# An antibody Fv against a bacterial GntR-type helix-turn-helix protein

The starting design is an antibody Fv that sits across helices and neighbouring loops of a bacterial HTH gntR-type domain-containing protein.

Target: MLLLDHKSRLPIYTQLYQEILRLSALGAMVPGEQLPSVRALAQELGVNPNTVQKAYQLLEHDGYICSVPGKGSFLCDMGDEAAKKKREAEQALEHAIRSALENAVSPDEIRALVERILTGGEAT

Starting design: VH: QVQLVQSGAEVKKPGASVKVSCKASGYTFPDHDIHWVRQAPGQGLEWMGYILAKLNYIKYNEKFKGKATMTSDTSASTAYMELSSLRSDDTAVYYCARADSNKDGVFLYWGQGTTVTVSS VL: DIVMTQSPSTLSASVGDRVTITCKASQSVEKAVAWYQQKPGKAPKLLISDASSLQSGVPSRFSGSGSGTEFTLTISSLQPDDFATYFCQQNFTFHATFGQGTKLEIK

Folding the sequences together gives this model.
């Protein structure tokens, strides 16, 4: 389910942050769903608990998860800051697609690149 | 090939400020935090905090809140740490450091250190 | 904050000696301990992570062991290049903390 690549140049906590957002965007995790405890996830992934805690802290800072004392961490509905970041990302994506079309990248090439990225490949 | 190159030594009077820079190369700067660690003369190492430019996220050691301000300039691949209201006990060598990609908090890469001396 | 306490503070030894430096954590840090070597005027150099994993390029005479609250760094046969200060550090939490250091001096 979570896709971590220990050969990647990206820190493990960044990969975990991105994977949780990806699962949410794909509907594999839904708002209100409880995330595993830091210790449980760290054990499952074979990583230092600090790594999971850092990813959760970053997700909470950005408004994607909410911690409830005594109950754990939950995927939130987007707050204002997270919604702003989503809109900015959508605008950047639109700009990139228009730029690609203007530089002779075909619609089929764009679709193939998007599909490759969405199935876990990294853009190069 | 990862390198962290810090600004040169500084001599300051009490009450002044100093801004130390840490220029990173050999990796994608915003993808990794830059940590700051201080070492007073003849003393051990003390973690001060980190900045993660990609998410505009800063985590301070509570001891240094109000004393240290961490910033970065992604276009210059440079992290900064400013110390305000300097006192003689701020005299130390200040290091920037980056962790191993697979082991957060394990400092594999270090700058050469910046000596800050605060004297009357 | 998790306190890391090293012993001894200073250790005198001769080339060829086997030395052991101990680090105790104020609470369990599992295996999340790193060891660093520092020479005068230089930045720390990572030797060991995860209590016992030797960093690439570090001589095999260095070894680490321990888990929970007690950790050791061992140098099996001292070389002239090994006279330096050694620090343990926990990375179990985001708030990294270091031992106060052990200065290894020539006898």
């Amino acid at each position: 389910m979570l896709l971590l690549d220990h050969k990647s140049r990206l820190p493990i906590y960044t990969q975990l942050y991105q994977e949780i957002l990806r699962l949410s965007a794909l509907g594999a995790m839904v708002p209100g769903e409880q995330l595993p405890s830091v210790r449980a996830l760290a054990q499952e992934l074979g990583v230092n608990p600090n790594t999971v805690q850092k990813a959760y802290q970053l997700l909470e800072h950005d408004g994607y998860i909410c911690s409830v004392p005594g109950k754990g961490s939950f995927l939130c509905d987007m707050g204002d800051e997270a919604a702003k970041k989503k809109r900015e990302a959508e605008q950047a994506l639109e700009h990139a697609i228009r730029s690609a079309l203007e530089n002779a990248v075909s619609p089929d090439e764009i679709r193939a690149l998007v599909e490759r990225i969405l199935t876990g490949g990294e853009a190069t | 090939q990862v390198q962290l190159v810090q600004s040169g030594a500084e001599v300051k009077k009490p009450g002044a400020s100093v801004k130390v820079s840490c220029k990173a190369s050999g990796y994608t700067f915003p993808d990794h935090d830059i940590h700051w660690v201080r070492q007073a003369p003849g003393q051990g190492l003390e973690w001060m905090g980190y900045i993660l430019a990609k998410l505009n996220y800063i985590k301070y050691n509570e001891k240094f809140k109000g004393k240290a301000t961490m910033t970065s300039d992604t276009s210059a691949s440079t992290a900064y740490m400013e110390l305000s209201s300097l006192r003689s006990d701020d005299t130390a060598v200040y290091y920037c450091a980056r962790a191993d990609s697979n082991k957060d908090g394990v400092f594999l890469y270090w700058g050469q250190g910046t000596t800050v001396t605060v004297s009357s | 904050d998790i306190v890391m306490t090293q012993s001894p503070s200073t250790l005198s030894a001769s080339v060829g000696d086997r030395v052991t430096i101990t680090c105790k954590a104020s609470q369990s840090v599992e295996k999340a301990v790193a060891w660093y070597q520092q020479k005068p005027g230089k930045a720390p150099k990572l030797l060991i992570s995860d209590a016992s994993s030797l960093q690439s390029g570090v001589p095999s005479r260095f070894s680490g062991s321990g888990s929970g609250t007690e950790f050791t760094l061992t140098i099996s046969s001292l070389q002239p290049d090994d006279f330096a200060t050694y620090f343990c550090q926990q990375n179990f939490t985001f708030h990294a903390t270091f031992g106060q250091g052990t200065k290894l001096e020539i006898k």

Numbering is sequential along each chain rather than by an antibody scheme, and residues without a chain label are the target's. Heavy-chain CDR-H1 and CDR-H3 meet the stretch from His6 to Tyr13, CDR-H2 lies against Tyr17, Lys54, Leu58 and His61, and light-chain CDR-L3 covers Asn48 to Asn50. All structures and effects on binding here are computed, not measured.

## The heavy-chain contacts and the edge of CDR-L3

The first step changes heavy-chain leucine 55, which rests against Tyr17 and Leu58, to lysine. The variant is a keeper, predicted to bind better, and becomes the current lead. The lysine still lies along Tyr17 and adds a salt bridge to Asp62. It probably suits this spot by offering a hydrocarbon stem to the ring and a positive tip to the acid.

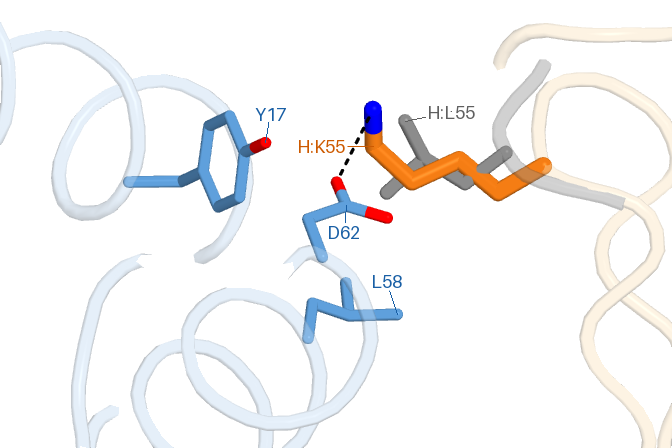
Heavy-chain leucine 55 to lysine, with the old side chain gray, the new one orange, and target Tyr17, Leu58 and Asp62 blue. In every panel, a dashed line is a polar contact in that particular model; the text follows the consensus of the predictions, so the two can differ.

Heavy-chain aspartate 31, in contact with Leu10, goes to leucine. This is predicted to leave the antibody less able to bind, and the aspartate stays. The leucine meets Pro11 and bonds to Tyr13 through its backbone, but heavy-chain His32 and Asp33 lose their hydrogen bonds to Arg9 and Tyr13, respectively. Unsettling those neighbours likely outweighs the new contacts.

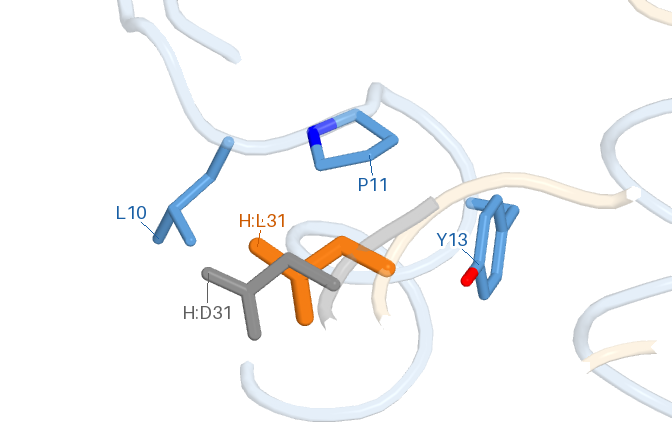
Heavy-chain aspartate 31 to leucine, beside target Leu10, Pro11 and Tyr13.

Light-chain threonine 93, which only grazes Asn50, becomes glutamine. The prediction is an improvement on the current lead, and the change is carried forward. Glutamine makes just as little contact, so its own interactions do not explain the gain. The effect may be indirect, as hydrogen bonds appear from heavy-chain Ser101 to the Arg9 backbone and from the heavy-chain Asp104 backbone to Asn50.

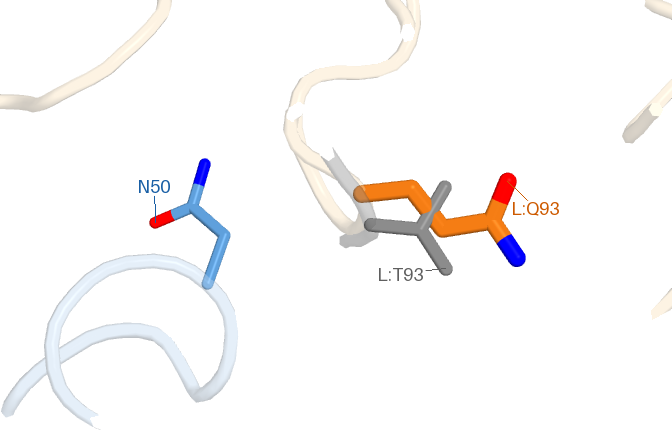
Light-chain threonine 93 to glutamine, beside target Asn50.

## CDR-H2 and CDR-H3

Heavy-chain tyrosine 57 lies against Leu58 and His61. Changing it to asparagine greatly weakens predicted binding, so the tyrosine remains. The variant cannot be placed reliably on the target, leaving its contacts unknown. Presumably a small polar amide cannot cover the helix surface as a ring does.

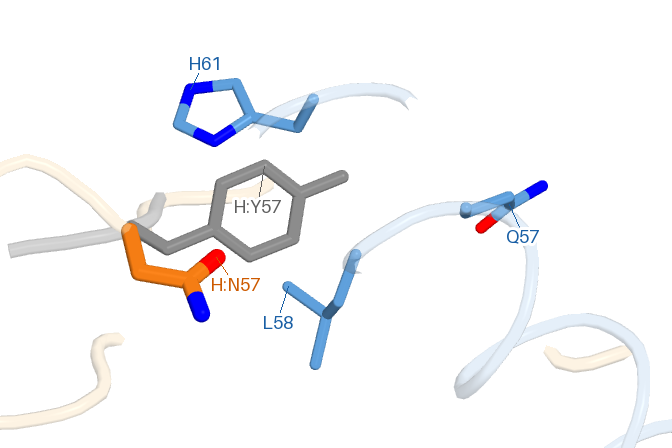
Heavy-chain tyrosine 57 to asparagine, overlaid on the earlier design's pose, with target Gln57, Leu58 and His61.

Heavy-chain serine 101 hydrogen-bonds to the Arg9 backbone and pairs main chain to main chain with Ile12. Changing it to asparagine seems to leave predicted affinity intact, and the current lead stands. The Ile12 bond persists while packing against Arg9 replaces the hydrogen bond there, apparently an even trade.

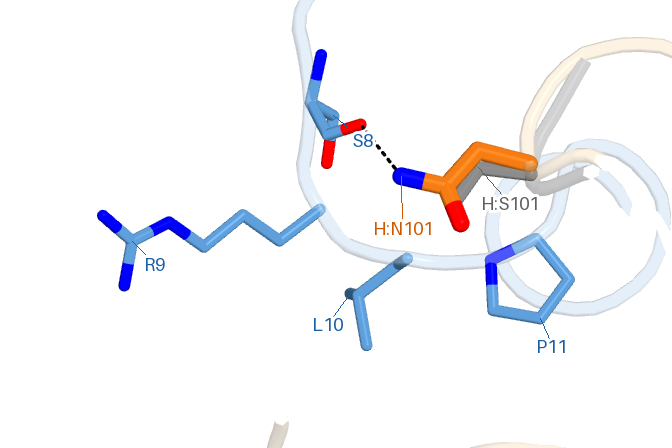
Heavy-chain serine 101 to asparagine, beside target Ser8, Arg9, Leu10 and Pro11.

The next step takes heavy-chain leucine 52, now only brushing Tyr13 and Leu58, to isoleucine. Here the change lowers computed binding and is set aside. Isoleucine packs against both residues, but heavy-chain Asp33 and Asp104 both lose contacts with Tyr13. Branching closer to the backbone may disturb how that ring is held.

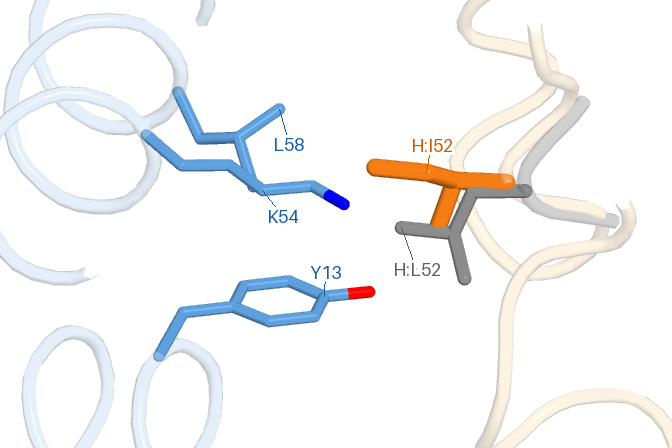
Heavy-chain leucine 52 to isoleucine, among target Tyr13, Lys54 and Leu58.

## The flanks at Pro49, Asp62 and Leu10

Light-chain alanine 32, scarcely reaching Asn48, is changed to tyrosine. This variant is predicted to bind better and takes over as the current lead. The ring settles against Asn48 and Pro49, and light-chain Phe94 gains packing with Asn50 and Lys54. The larger side chain probably fills space that a methyl group leaves empty.

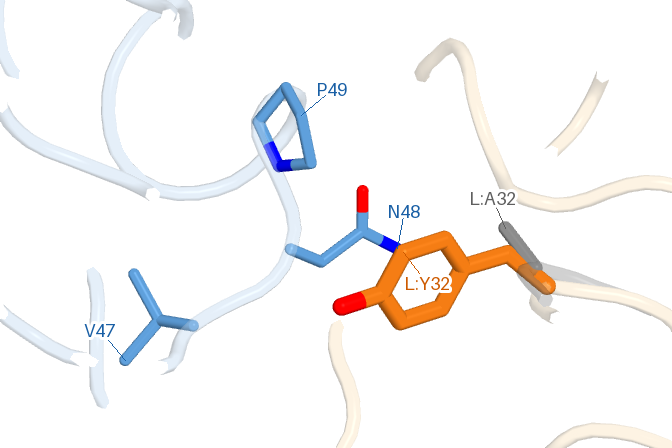
Light-chain alanine 32 to tyrosine, beside target Val47, Asn48 and Pro49.

Heavy-chain lysine 55, now packed and hydrogen-bonded against Tyr17 and paired with Asp62, goes to glutamate. The antibody is expected to be far less able to bind, so lysine is retained. Glutamate touches Leu58 and finds a salt bridge with Lys85, but brings negative charge close to Asp62. Turning that attraction into repulsion is the likely cost, consistent with neutral leucine also ranking below lysine.

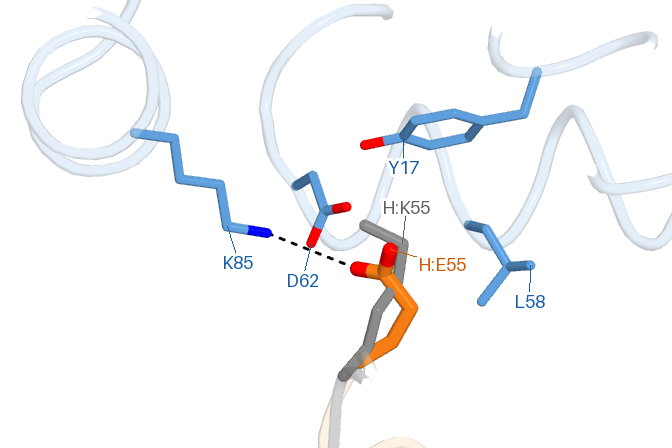
Heavy-chain lysine 55 to glutamate, with target Tyr17, Leu58, Asp62 and Lys85.

Heavy-chain aspartate 31, still against Leu10, now goes to glutamate. Computed binding shows essentially no change from the current lead, which keeps its aspartate. Glutamate makes the same Leu10 contact. Set beside the leucine result, this suggests that polar or acidic character matters more here than length.

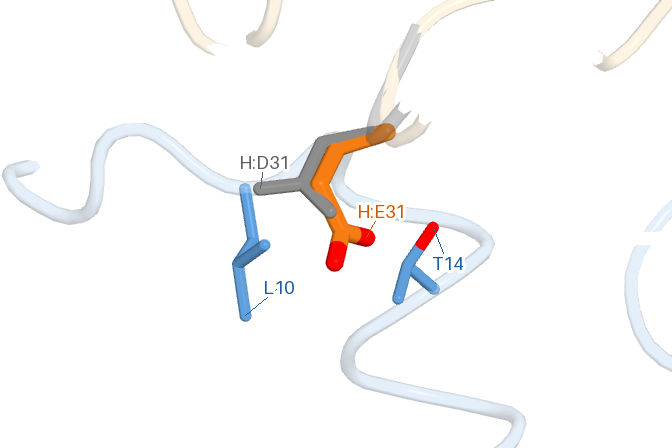
Heavy-chain aspartate 31 to glutamate, beside target Leu10 and Thr14.

## CDR-L3 around Asn50

Light-chain phenylalanine 94 leans on Asn50 and Lys54. Changing it to tyrosine leaves predicted binding about the same, and the change is not taken up. A backbone hydrogen bond to Asn50 replaces the packing, and heavy-chain Leu52 slips off Leu58. The added hydroxyl appears to find no useful partner.

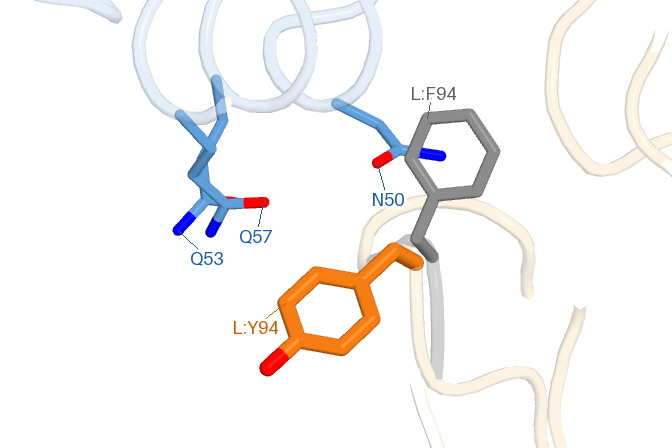
Light-chain phenylalanine 94 to tyrosine, with the old binder overlaid on the new pose near target Asn50, Gln53 and Gln57.

Light-chain asparagine 91, whose backbone hydrogen-bonds to Asn48 and Asn50, becomes leucine. This seems to diminish modelled affinity, and the asparagine stays. The Asn48 bond survives, but the Asn50 bond goes, as does the one from heavy-chain Asp104 to Thr51. The asparagine side chain may help position the loops for these bonds.

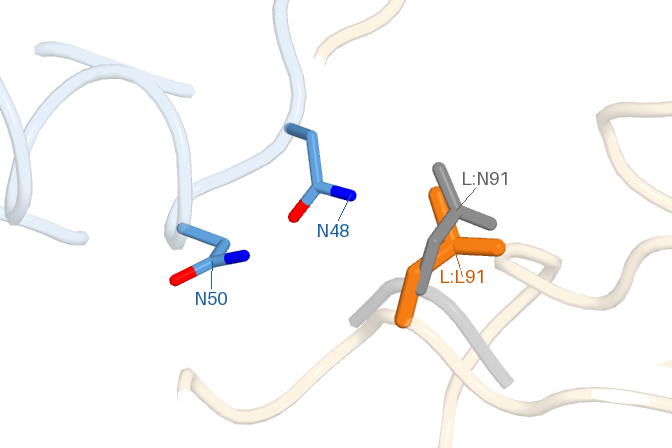
Light-chain asparagine 91 to leucine, beside target Asn48 and Asn50.

## The Arg9 loop and the Leu58 helix

Heavy-chain histidine 32, which bonds to the Arg9 backbone and rests on Pro11, is changed to lysine. The variant is dropped, being predicted to bind worse. Lysine hardly engages either residue, and the adjacent heavy-chain aspartates lose their hold on Leu10 and Tyr13. A compact ring that both packs and hydrogen-bonds is probably hard to replace with a flexible chain.

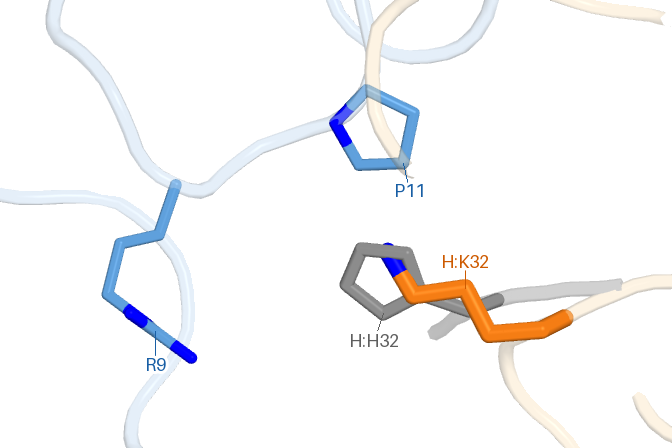
Heavy-chain histidine 32 to lysine, beside target Arg9 and Pro11.

Heavy-chain tyrosine 57, on Leu58 and His61, next goes to phenylalanine. The antibody is expected to be about as able to bind as before, and the current lead is unchanged. Phenylalanine preserves both contacts. Together with the asparagine result, this implies that the ring does the work and the hydroxyl is dispensable.

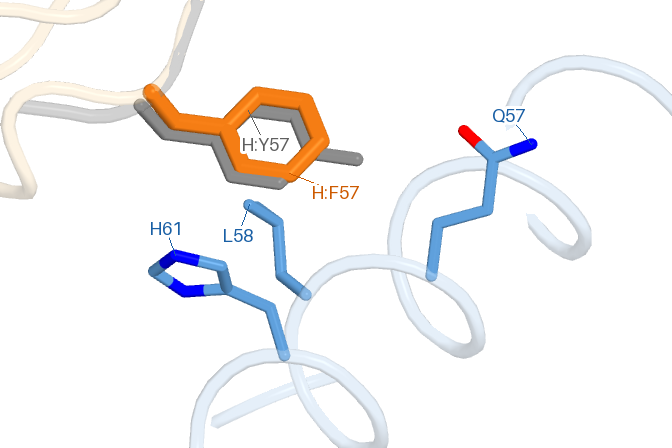
Heavy-chain tyrosine 57 to phenylalanine, beside target Gln57, Leu58 and His61.

Heavy-chain serine 101, bonded to the backbones of Arg9 and Ile12, becomes threonine. The prediction is level with the current lead, so serine remains. Threonine exchanges those bonds for packing against Arg9 and Leu10. The position appears to accept modest polar side chains without depending on either bond.

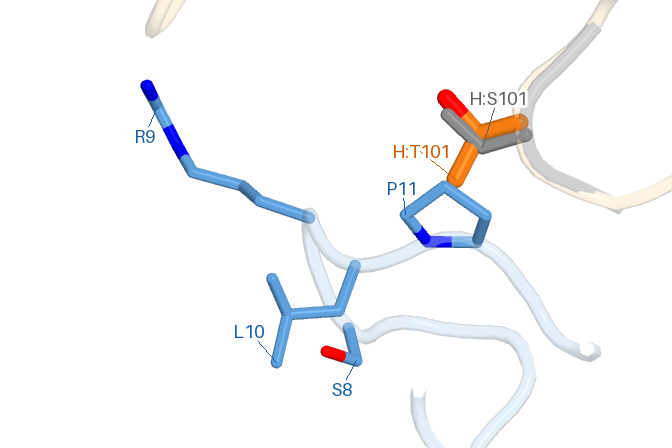
Heavy-chain serine 101 to threonine, with the old binder overlaid on the new pose near target Ser8, Arg9, Leu10 and Pro11.

## The polar rim and CDR-L3

Light-chain glutamate 30 forms a salt bridge with Arg39. Changing it to isoleucine weakens predicted binding, and the glutamate is kept. Isoleucine finds no lasting contact, and light-chain Phe94 comes away from Lys54. Loss of the charge pair is the simplest explanation.

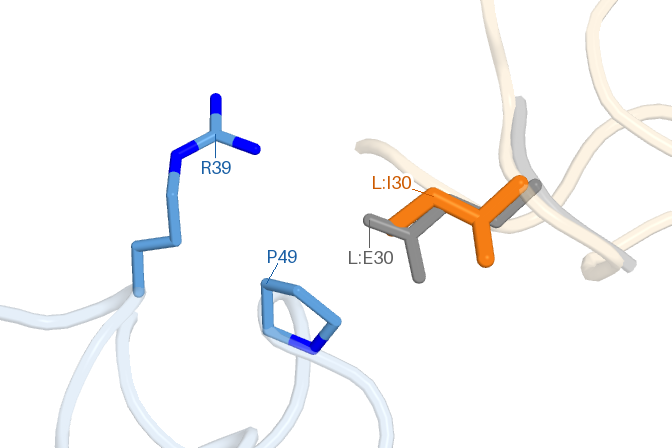
Light-chain glutamate 30 to isoleucine, with target Arg39 and Pro49.

Heavy-chain lysine 54, in glancing contact with Gln18, goes to aspartate. This seems to reduce computed affinity and is not carried forward. The aspartate has no stable partner, so direct contacts explain little. The cost may lie farther off, where heavy-chain Asp33 and Asp104 lose their packing against Tyr13.

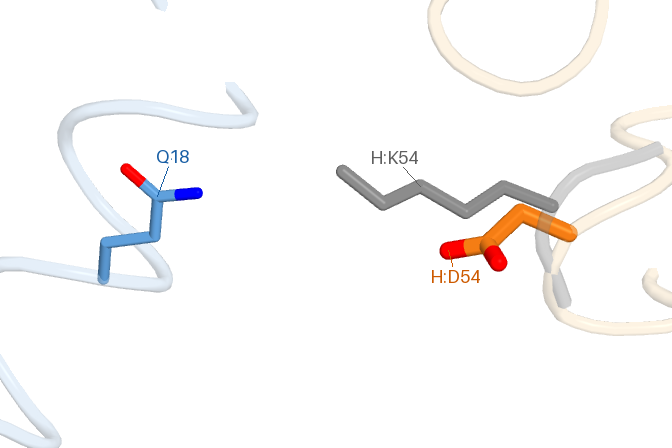
Heavy-chain lysine 54 to aspartate, near target Gln18.

Light-chain phenylalanine 94, against the target's Asn50 and Lys54, is changed to glutamine. Here the change raises predicted binding and joins the current lead. Glutamine keeps the Lys54 packing and adds a hydrogen bond to Gln57. A flexible amide likely suits this polar helix face better than either aromatic ring, even though some heavy-chain packing against Tyr13 is lost.

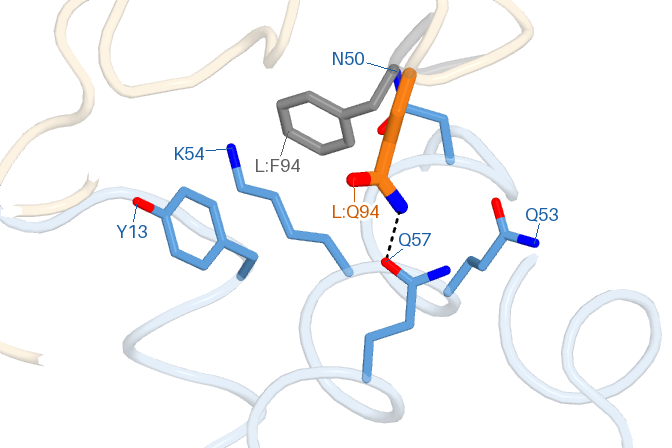
Light-chain phenylalanine 94 to glutamine, among target Tyr13, Asn50, Gln53, Lys54 and Gln57.

## The interface as a whole

The best design combines heavy-chain leucine 55 to lysine with light-chain alanine 32 to tyrosine, threonine 93 to glutamine and phenylalanine 94 to glutamine. It is predicted to bind far better than the start, and its interface is modelled with confidence.

Final design: VH: QVQLVQSGAEVKKPGASVKVSCKASGYTFPDHDIHWVRQAPGQGLEWMGYILAKKNYIKYNEKFKGKATMTSDTSASTAYMELSSLRSDDTAVYYCARADSNKDGVFLYWGQGTTVTVSS VL: DIVMTQSPSTLSASVGDRVTITCKASQSVEKYVAWYQQKPGKAPKLLISDASSLQSGVPSRFSGSGSGTEFTLTISSLQPDDFATYFCQQNFQQHATFGQGTKLEIK

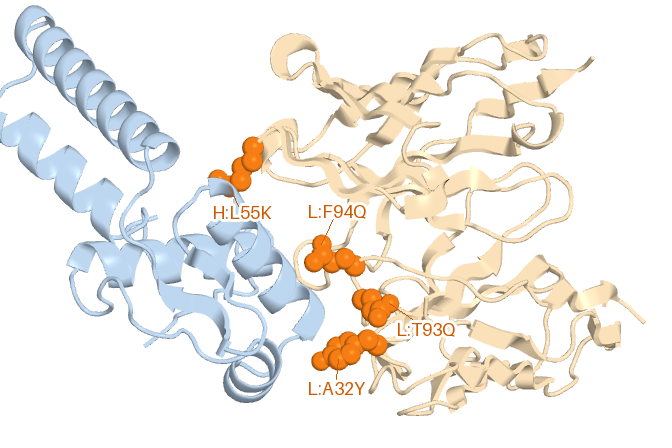
The final complex, with the target pale blue, the binder pale orange and the side chains that differ from the start as orange spheres.

On the helical face, the predictions favor a long, positive side chain at heavy-chain 55, beside Tyr17 and Asp62, and an aromatic ring at heavy-chain 57, over Leu58 and His61. Nearby they prefer leucine at heavy-chain 52 and lysine at heavy-chain 54. Against the Arg9 loop they favor histidine at heavy-chain 32 and either acid at heavy-chain 31, while heavy-chain 101 tolerates serine, asparagine or threonine.

In the light chain, they favor an acid at 30 for Arg39, tyrosine at 32 against Asn48 and Pro49, asparagine at 91, and glutamine at 94 to reach Gln57. Glutamine at light-chain 93 is also preferred, for less clear reasons.

The changes most to avoid, by predicted cost, are an acid facing Asp62 and a small polar residue in place of the ring over Leu58. Replacing polar contact residues with aliphatic ones also fares poorly, at heavy-chain 31 and light-chain 30 and 91.